# Side-chain replacements in an antibody Fv directed at ribosome-binding factor A

A protein surface that mixes acidic, basic and nonpolar side chains poses a difficult chemical problem, since a binder must repay the cost of stripping water from each polar group it covers. The site considered here, a stretch of helices and loops on ribosome-binding factor A from the Parcubacteria group, was such a surface. All structures and effects were derived by comparing computed models, and none was measured.

Target sequence: MKERRRERLASFIREELPDFFKQEFDVLVNVLISILHIEITESGARTDVFVSVFPDDHKEQVAKALKMRENKAAHFLRSRLRSKYAPAVRFHVR

Starting heavy and light variable domains: VH: QVQLVQSGAEVKKPGASVKVSCKASGYTFTDYNFVWVRQAPGQGLEWMGDLKVDPRKTFYSENFKGRVTMTRDTSTSTVYMELSSLRSEDTAVYYCARKLRTSTRVPHWGQGTLVTVSS VL: DIQMTQSPSSLSASVGDRVTITCQASQDILTFLSWYQQKPGKAPKLLIYYADSLEDGVPSRFSGSGSGQDYTLTISSLQPEDFATYYCLQSAKRPWTFGQGTKLEIK

Structure prediction before any mutation:
Amino acid sequence: MKERRRERLASFIREELPDFFKQEFDVLVNVLISILHIEITESGARTDVFVSVFPDDHKEQVAKALKMRENKAAHFLRSRLRSKYAPAVRFHVR
Amino acid sequence: QVQLVQSGAEVKKPGASVKVSCKASGYTFTDYNFVWVRQAPGQGLEWMGDLKVDPRKTFYSENFKGRVTMTRDTSTSTVYMELSSLRSEDTAVYYCARKLRTSTRVPHWGQGTLVTVSS
Amino acid sequence: DIQMTQSPSSLSASVGDRVTITCQASQDILTFLSWYQQKPGKAPKLLIYYADSLEDGVPSRFSGSGSGQDYTLTISSLQPEDFATYYCLQSAKRPWTFGQGTKLEIK
């Protein structure tokens, strides 16, 4: 995948993925999940999403909840792209 | 090994206060936060609140708001729970417990402190 | 506040039996659930955290499952030392709330 196309995909994901966090984690009052950066593999097959969690009390459990939702996140992004393409999503909590 | 050693049993009259200590052994005291849980005789477990050590911040159950104060002394690696205006229904075993700052998993518990409130 | 409803409140079983205990949360708790064992006169002991993660040093006969509002603790082959009261705890939202407990008795 060309670098410019990866950059546009990363920008799209950065804009759309916060809606997914809001949808999935609204029960966690006063917890913020923020995207630090996004890395897409050269093939475009995998998207690594690096996030922070504030306050840090829930960090370990949010990391687990995000990992359980990696496939759901990929489906969410595919529906927003209106595409047959669905990159694998991997979350990393820092 | 992590140890949480609590102060000994206390007998109090209604209207008094009690201050339970919980001394943590191990290394970095500030990597951990503390939880207080009580259990009345024959009853279940009740969350009283938690204390973030650094920076210091407390969260109290509304059932105890205004009567409970949680403090720490970093120089002695000790946390305290003080319950004021004691009533007979405050008779319980009071537990301190420890968790990592980044977690709500609570693997380490003190031995418990029996507080008896009687006329 | 999130209410935790634990079932059954008491249970009798024989050594070797498979035992299940359930907790239902009043709202989605996102696997922010732990299971504790408590023996008389002792502090609670953590068995399972984050719904299905086994705490170090806990026998593999203990397992947890569930998501959303419904969670289960399973003991695959009951041992005499498993006689205790079991509690679930939700930690998704303050105030943290325990289930009312399940007293497990050996027949």

Residues are numbered sequentially along each chain, rather than by an antibody convention. Binder residues are marked heavy or light. Each trial was built on and compared with the best design so far, called the reference. The first reference was the starting design, which could not be placed on the target with confidence.

## Trial 1: light Phe32 to Leu

The light Phe32 to Leu mutant was predicted to bind less avidly than the reference. The replacement exchanged an aromatic ring in CDR-L1 for a smaller, branched side chain. Neither design had a reliable binding mode, so the decline could not be traced to a contact, and Phe was retained.

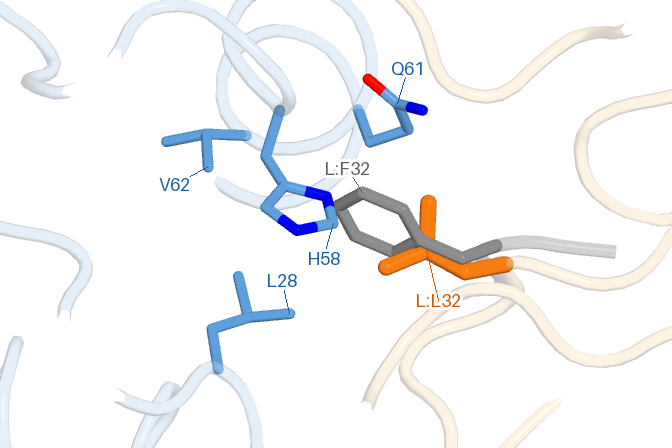
Light Phe32 to Leu near target Leu28, His58, Gln61 and Val62, with the old side chain in gray, the new one in orange and target residues in blue. Here and below, any dashes link polar atoms that lie close in one sampled model; some don't hold up in repeat predictions, and the text doesn't count them.

## Trial 2: light Ala92 to Leu

For light Ala92 to Leu, the predicted outcome was a loss of affinity. Leu added nonpolar bulk to CDR-L3, which generally helps only where there is room for it. With both placements uncertain, the cause remained unknown, and Ala stayed.

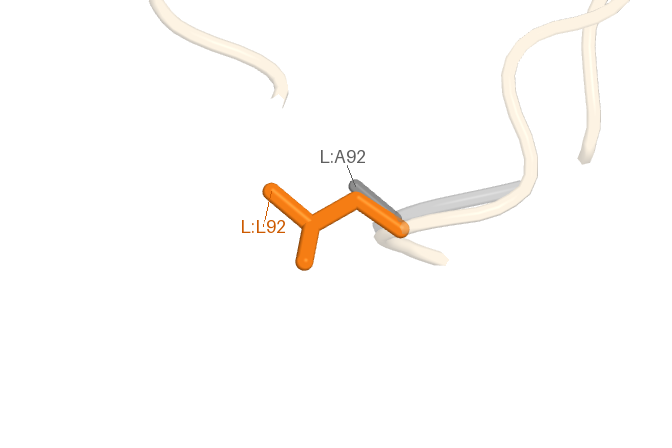
Light Ala92 to Leu, with the old binder laid onto the new pose and no target residue near enough to be drawn.

## Trial 3: heavy Thr102 to Gly and light Leu30 to Lys

The variant combining heavy Thr102 to Gly with light Leu30 to Lys bound less favorably than the reference in the model. One replacement removed a side chain from CDR-H3, and the other put a charge at a nonpolar position in CDR-L1. No dependable pose emerged, and neither could be blamed individually. Both were discarded.

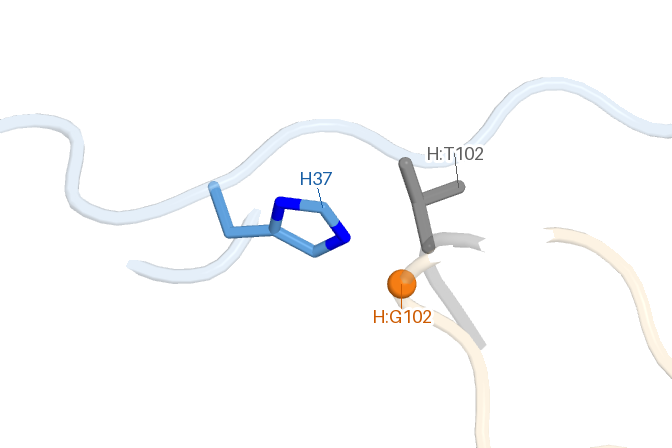
Heavy Thr102 to Gly near target His37, with the old binder laid onto the new pose.

## Trial 4: light Tyr50 to Asn and light Ser53 to Asp

With light Tyr50 to Asn and light Ser53 to Asp, the complex was predicted to be tighter than that of the reference. A defined interface now appeared, in which both CDR-L2 residues met target Lys64. Light Asn50 packed against the lysine and made a hydrogen bond to it involving the backbone, while light Asp53 formed a salt bridge with it. The unchanged light Asp52 supplied another salt bridge.

A compact, acidic loop plausibly suited this positive charge, although the trial could not apportion the gain between the replacements. The double mutant became the reference.

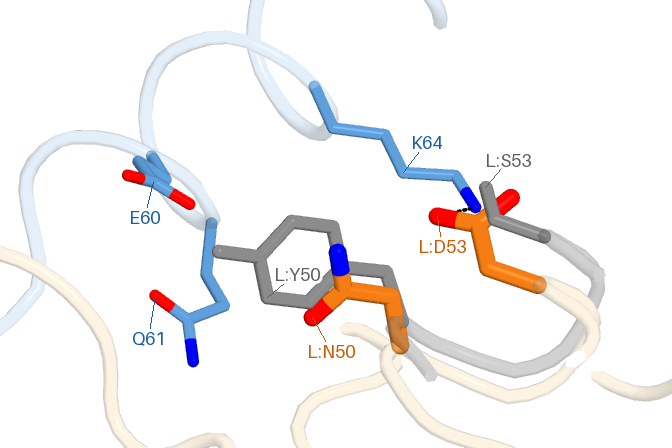
Light Tyr50 to Asn and light Ser53 to Asp beside target Glu60, Gln61 and Lys64.

## Trial 5: light Asp52 to Ile

Carrying light Asp52 to Ile, the binder was expected to engage the target far less readily. Asp had paired with target Lys64, whereas Ile could offer neither a charge nor a side-chain hydrogen bond. The variant lost its defined pose, suggesting that this salt bridge helped to anchor the complex. Asp was kept.

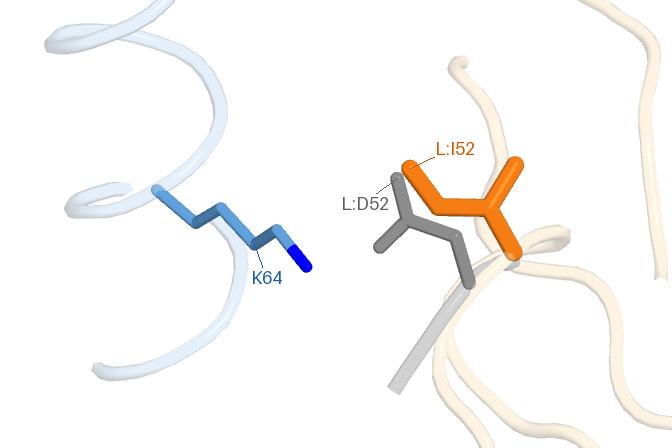
Light Asp52 to Ile beside target Lys64.

## Trial 6: light Asp53 to Lys

The light Asp53 to Lys mutant was predicted to bind far less avidly than the reference. The replacement removed a salt-bridge partner of target Lys64 and put a like charge in its place. Lost attraction, perhaps compounded by repulsion, would explain why the binder could no longer be positioned reliably. The reference stood.

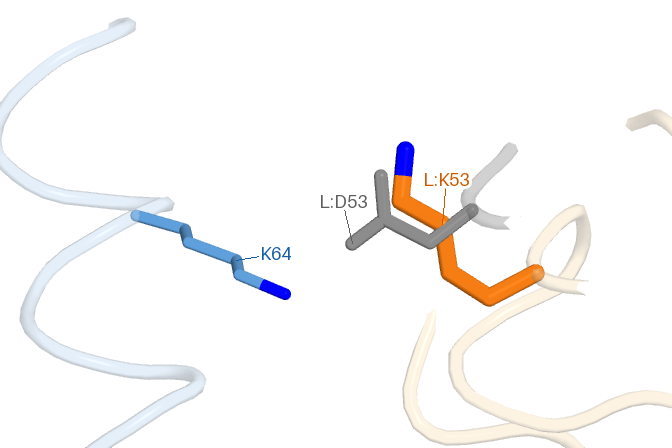
Light Asp53 to Lys beside target Lys64.

## Trial 7: light Gln27 to Lys

For light Gln27 to Lys, the prediction was essentially no change in affinity. In CDR-L1, Gln had rested against target Val27, while Lys made no persistent contact. That packing therefore appeared dispensable, but the replacement offered no advantage and was not adopted.

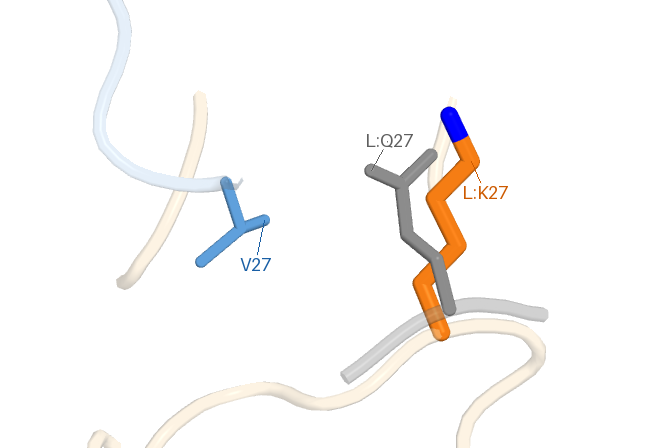
Light Gln27 to Lys near target Val27.

## Trial 8: heavy Arg101 to His

In the modelled complex, the heavy Arg101 to His variant bound less favorably than the reference. This CDR-H3 arginine had only grazed target Asp56 and Asp57, whereas His packed against Asp57. The closer contact brought no net benefit, possibly because the largely neutral His gave up a longer-range attraction to the acidic loop. Arg was retained.

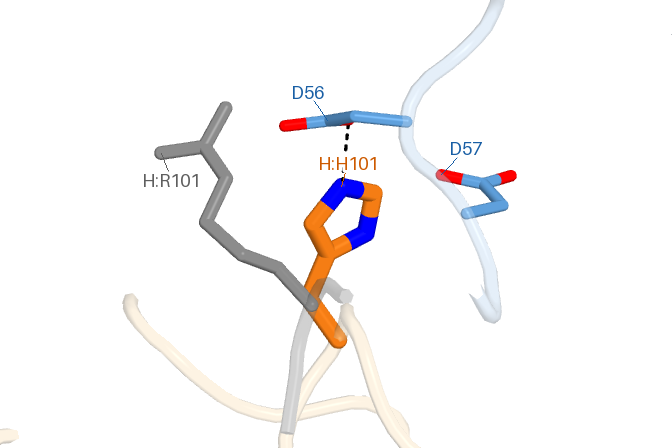
Heavy Arg101 to His near target Asp56 and Asp57.

## Trial 9: light Leu30 to Arg

The complex formed by the light Leu30 to Arg variant was predicted to be far weaker than that of the reference. Leu had lain against target Phe25, Val27 and Leu28, a hydrophobic loop patch, and with Arg no reliable pose remained. A guanidinium group is costly to bury among such residues, which probably accounted for the loss. The replacement was rejected.

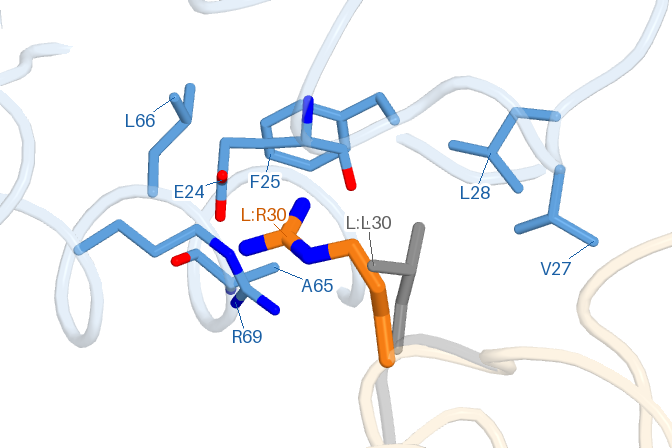
Light Leu30 to Arg, laid onto the earlier design's pose, with target Glu24, Phe25, Val27, Leu28, Ala65, Leu66 and Arg69.

## Trial 10: light Asp53 to Tyr

With light Asp53 to Tyr, the binder was expected to associate far less readily. The salt bridge to target Lys64 was removed, and the placement again became uncertain. Because a neutral aromatic residue also fared badly here, the missing carboxylate was a simpler explanation than repulsion alone, although both Tyr and Lys were also bulkier. Asp remained.

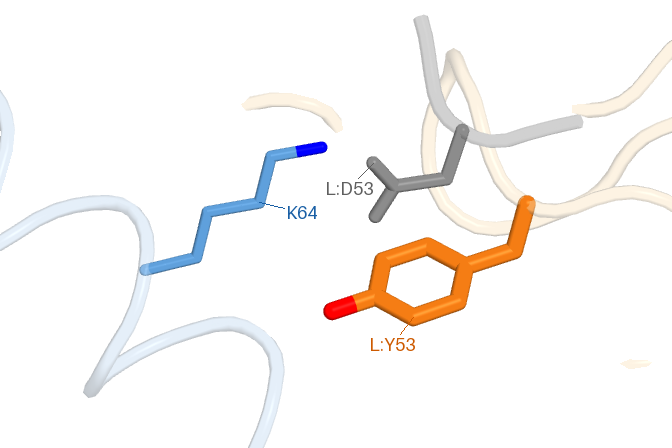
Light Asp53 to Tyr beside target Lys64.

## Trial 11: heavy Arg101 to Tyr

The heavy Arg101 to Tyr mutant was predicted to bind far less avidly than the reference. Its binding mode could not be defined, a consequence that the faint contacts of Arg with target Asp56 and Asp57 did not readily explain. Like His, Tyr replaced a flexible cation with a ring, so either charge or the shape of CDR-H3 may have been responsible. Arg was again kept.

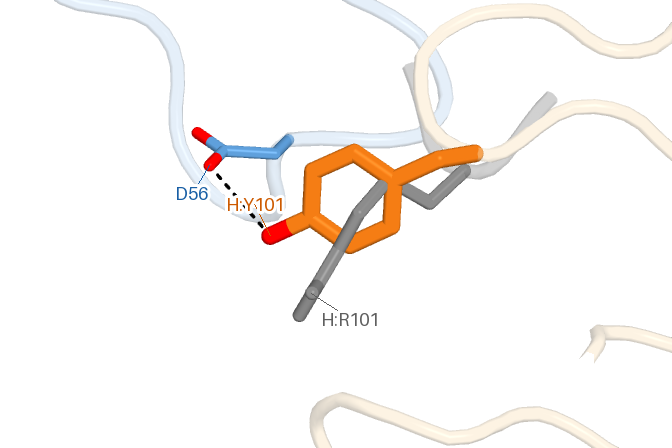
Heavy Arg101 to Tyr near target Asp56.

## Trial 12: light Asp52 to Phe

For light Asp52 to Phe, the predicted outcome was a large loss of affinity. The salt bridge to target Lys64 disappeared, along with any dependable pose. An aromatic ring can interact with a lysine cation, but Phe apparently substituted for the carboxylate no better than Ile had. The reference was unchanged.

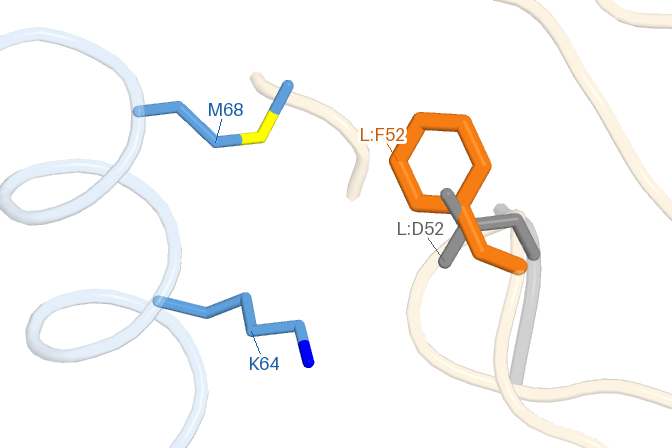
Light Asp52 to Phe near target Lys64 and Met68.

## Trial 13: light Leu30 to Met

In the model, the light Leu30 to Met variant bound less favorably than the reference. Met preserved the packing on target Phe25, Val27 and Leu28 and also reached Glu24. Its milder penalty relative to Arg was consistent with a preference for nonpolar side chains, while the branched, less flexible Leu may simply have fitted better. Leu stayed.

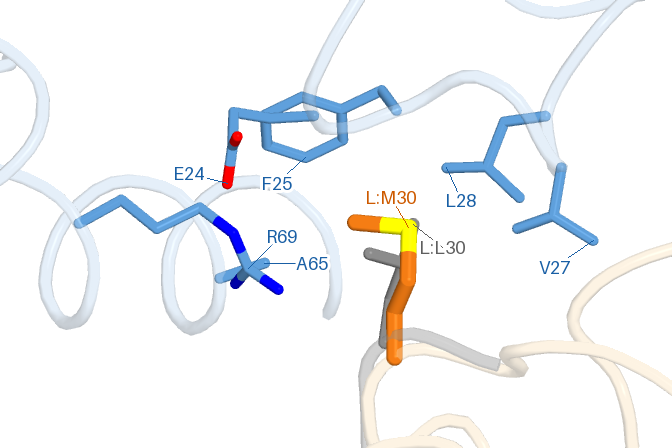
Light Leu30 to Met with target Glu24, Phe25, Val27, Leu28, Ala65 and Arg69.

## Trial 14: heavy Leu100 to Gly

The complex between the target and the heavy Leu100 to Gly variant was predicted to be tighter than that of the reference. Leu had only brushed target Glu60, and Gly made no lasting contact. Further along CDR-H3, however, heavy Thr104 gained a backbone hydrogen bond to target Gln61. The benefit was therefore probably indirect, with the smaller residue allowing the loop to settle against the target. This variant became the reference.

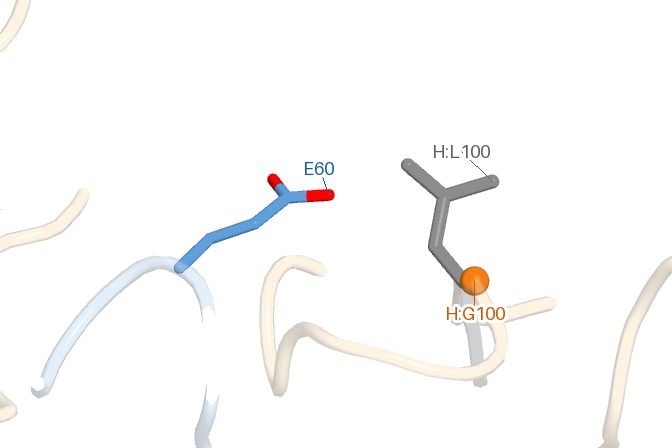
Heavy Leu100 to Gly near target Glu60.

## Trial 15: heavy Thr102 to Tyr

Bearing heavy Thr102 to Tyr, the binder was expected to engage the target less readily. Thr had packed on target Asp56 and Lys59, made main-chain hydrogen bonds with Lys59 and Glu60, and formed a further hydrogen bond to Glu60. Tyr kept the packing and main-chain bonds but exchanged that last bond for simple contact with Glu60. The short hydroxyl-bearing side chain may have been better placed for the glutamate in this setting, and it was retained.

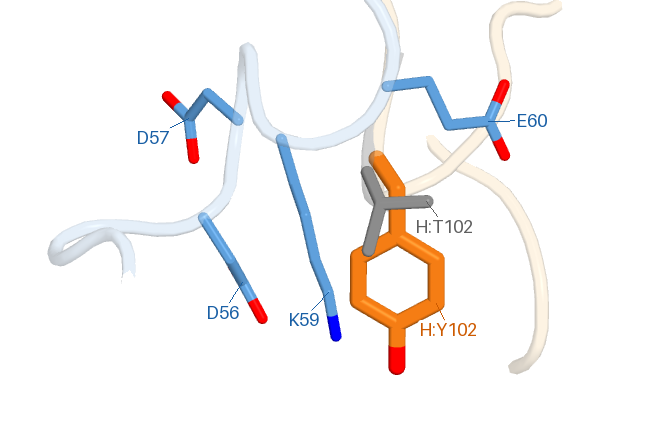
Heavy Thr102 to Tyr with target Asp56, Asp57, Lys59 and Glu60.

## Trial 16: light Thr31 to Val

The light Thr31 to Val mutant was predicted to bind far more avidly than the reference. Thr had made no consistent contact, whereas Val packed against Gln61, Lys64 and Met68 on the target helix. The two side chains are almost the same shape, differing by a methyl in place of a hydroxyl. That methyl presumably suited the methionine and the aliphatic stems of its neighbors, with no hydroxyl to desolvate.

The gain came even though light Phe32 lost its contact with target Val62 and light Ser91 lost a backbone hydrogen bond to target His58. The variant became the reference.

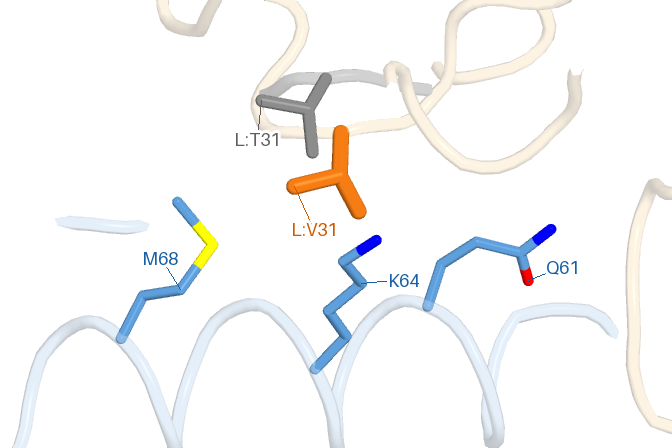
Light Thr31 to Val with target Gln61, Lys64 and Met68.

## Trial 17: heavy Thr102 to Tyr with light Val31 in place

For heavy Thr102 to Tyr in this background, the predicted affinity was about the same as that of the reference. Tyr again kept the main-chain bonds and traded the additional hydrogen bond to target Glu60 for packing. Heavy Ser103 also lost a hydrogen bond to target Gln61, and light Arg94 its salt bridge to target Asp57. The contacts did not explain why the earlier penalty had vanished, but the result suggested that any advantage of Thr depended on context. Tyr was not adopted.

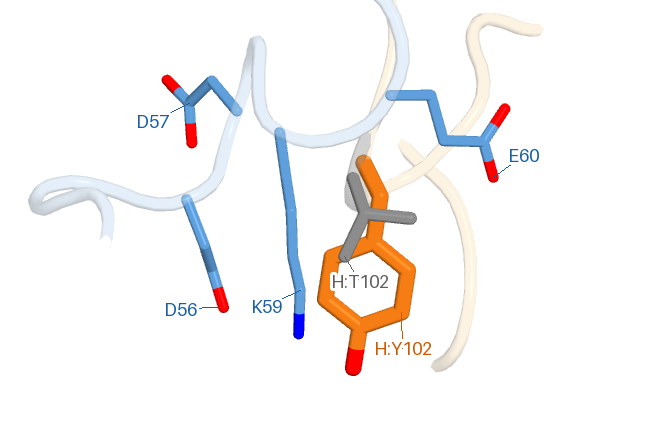
Heavy Thr102 to Tyr in the light Val31 background, with target Asp56, Asp57, Lys59 and Glu60.

## The resulting design

The best design was that of trial 16, which carried light Tyr50 to Asn, light Ser53 to Asp, heavy Leu100 to Gly and light Thr31 to Val. It was predicted to bind far better than the starting design, through a confidently modelled interface.

Final sequences: VH: QVQLVQSGAEVKKPGASVKVSCKASGYTFTDYNFVWVRQAPGQGLEWMGDLKVDPRKTFYSENFKGRVTMTRDTSTSTVYMELSSLRSEDTAVYYCARKGRTSTRVPHWGQGTLVTVSS VL: DIQMTQSPSSLSASVGDRVTITCQASQDILVFLSWYQQKPGKAPKLLIYNADDLEDGVPSRFSGSGSGQDYTLTISSLQPEDFATYYCLQSAKRPWTFGQGTKLEIK

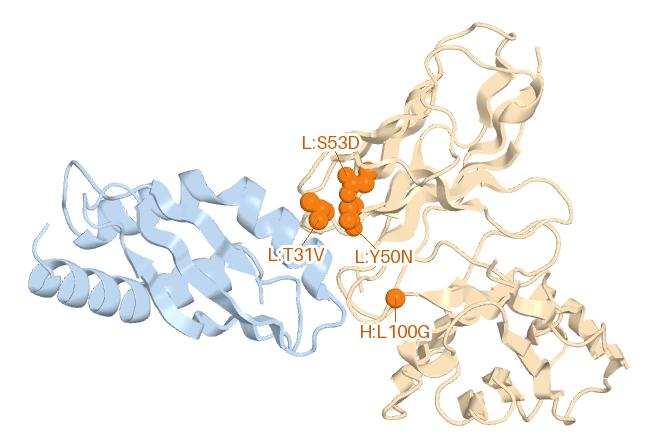
The final complex, with the target in pale blue, the binder in pale orange and side chains that differ from the start as orange spheres.

## What the target asks of a binder

Around target Lys64, the predictions favored carboxylates at both light 52 and light 53, accompanied by Asn at light 50, which also hydrogen-bonded to target Gln61. They favored nonpolar side chains in CDR-L1, with Val at light 31 against the helix and Leu at light 30 on the Phe25, Val27 and Leu28 patch. Light Phe32 lay against target Leu28, His58 and Gln61, while light Ala92 and Lys93 also covered target Val27.

In CDR-H3, the models preferred Gly at heavy 100 and Arg at heavy 101. Heavy Thr102, Ser103 and Thr104 bound the target segment from Asp57 to Gln61 through backbone and side-chain hydrogen bonds, with Tyr at heavy 102 at best equivalent. Heavy Lys52 and light Arg94 formed salt bridges to target Asp57, although neither was varied.

The predictions argued against removing either CDR-L2 carboxylate, putting a positive charge on the hydrophobic patch, or placing a ring at heavy 101. Reaching more target residues was not in itself rewarded, and the models favored side chains matched in charge, polarity and size to the surface they faced.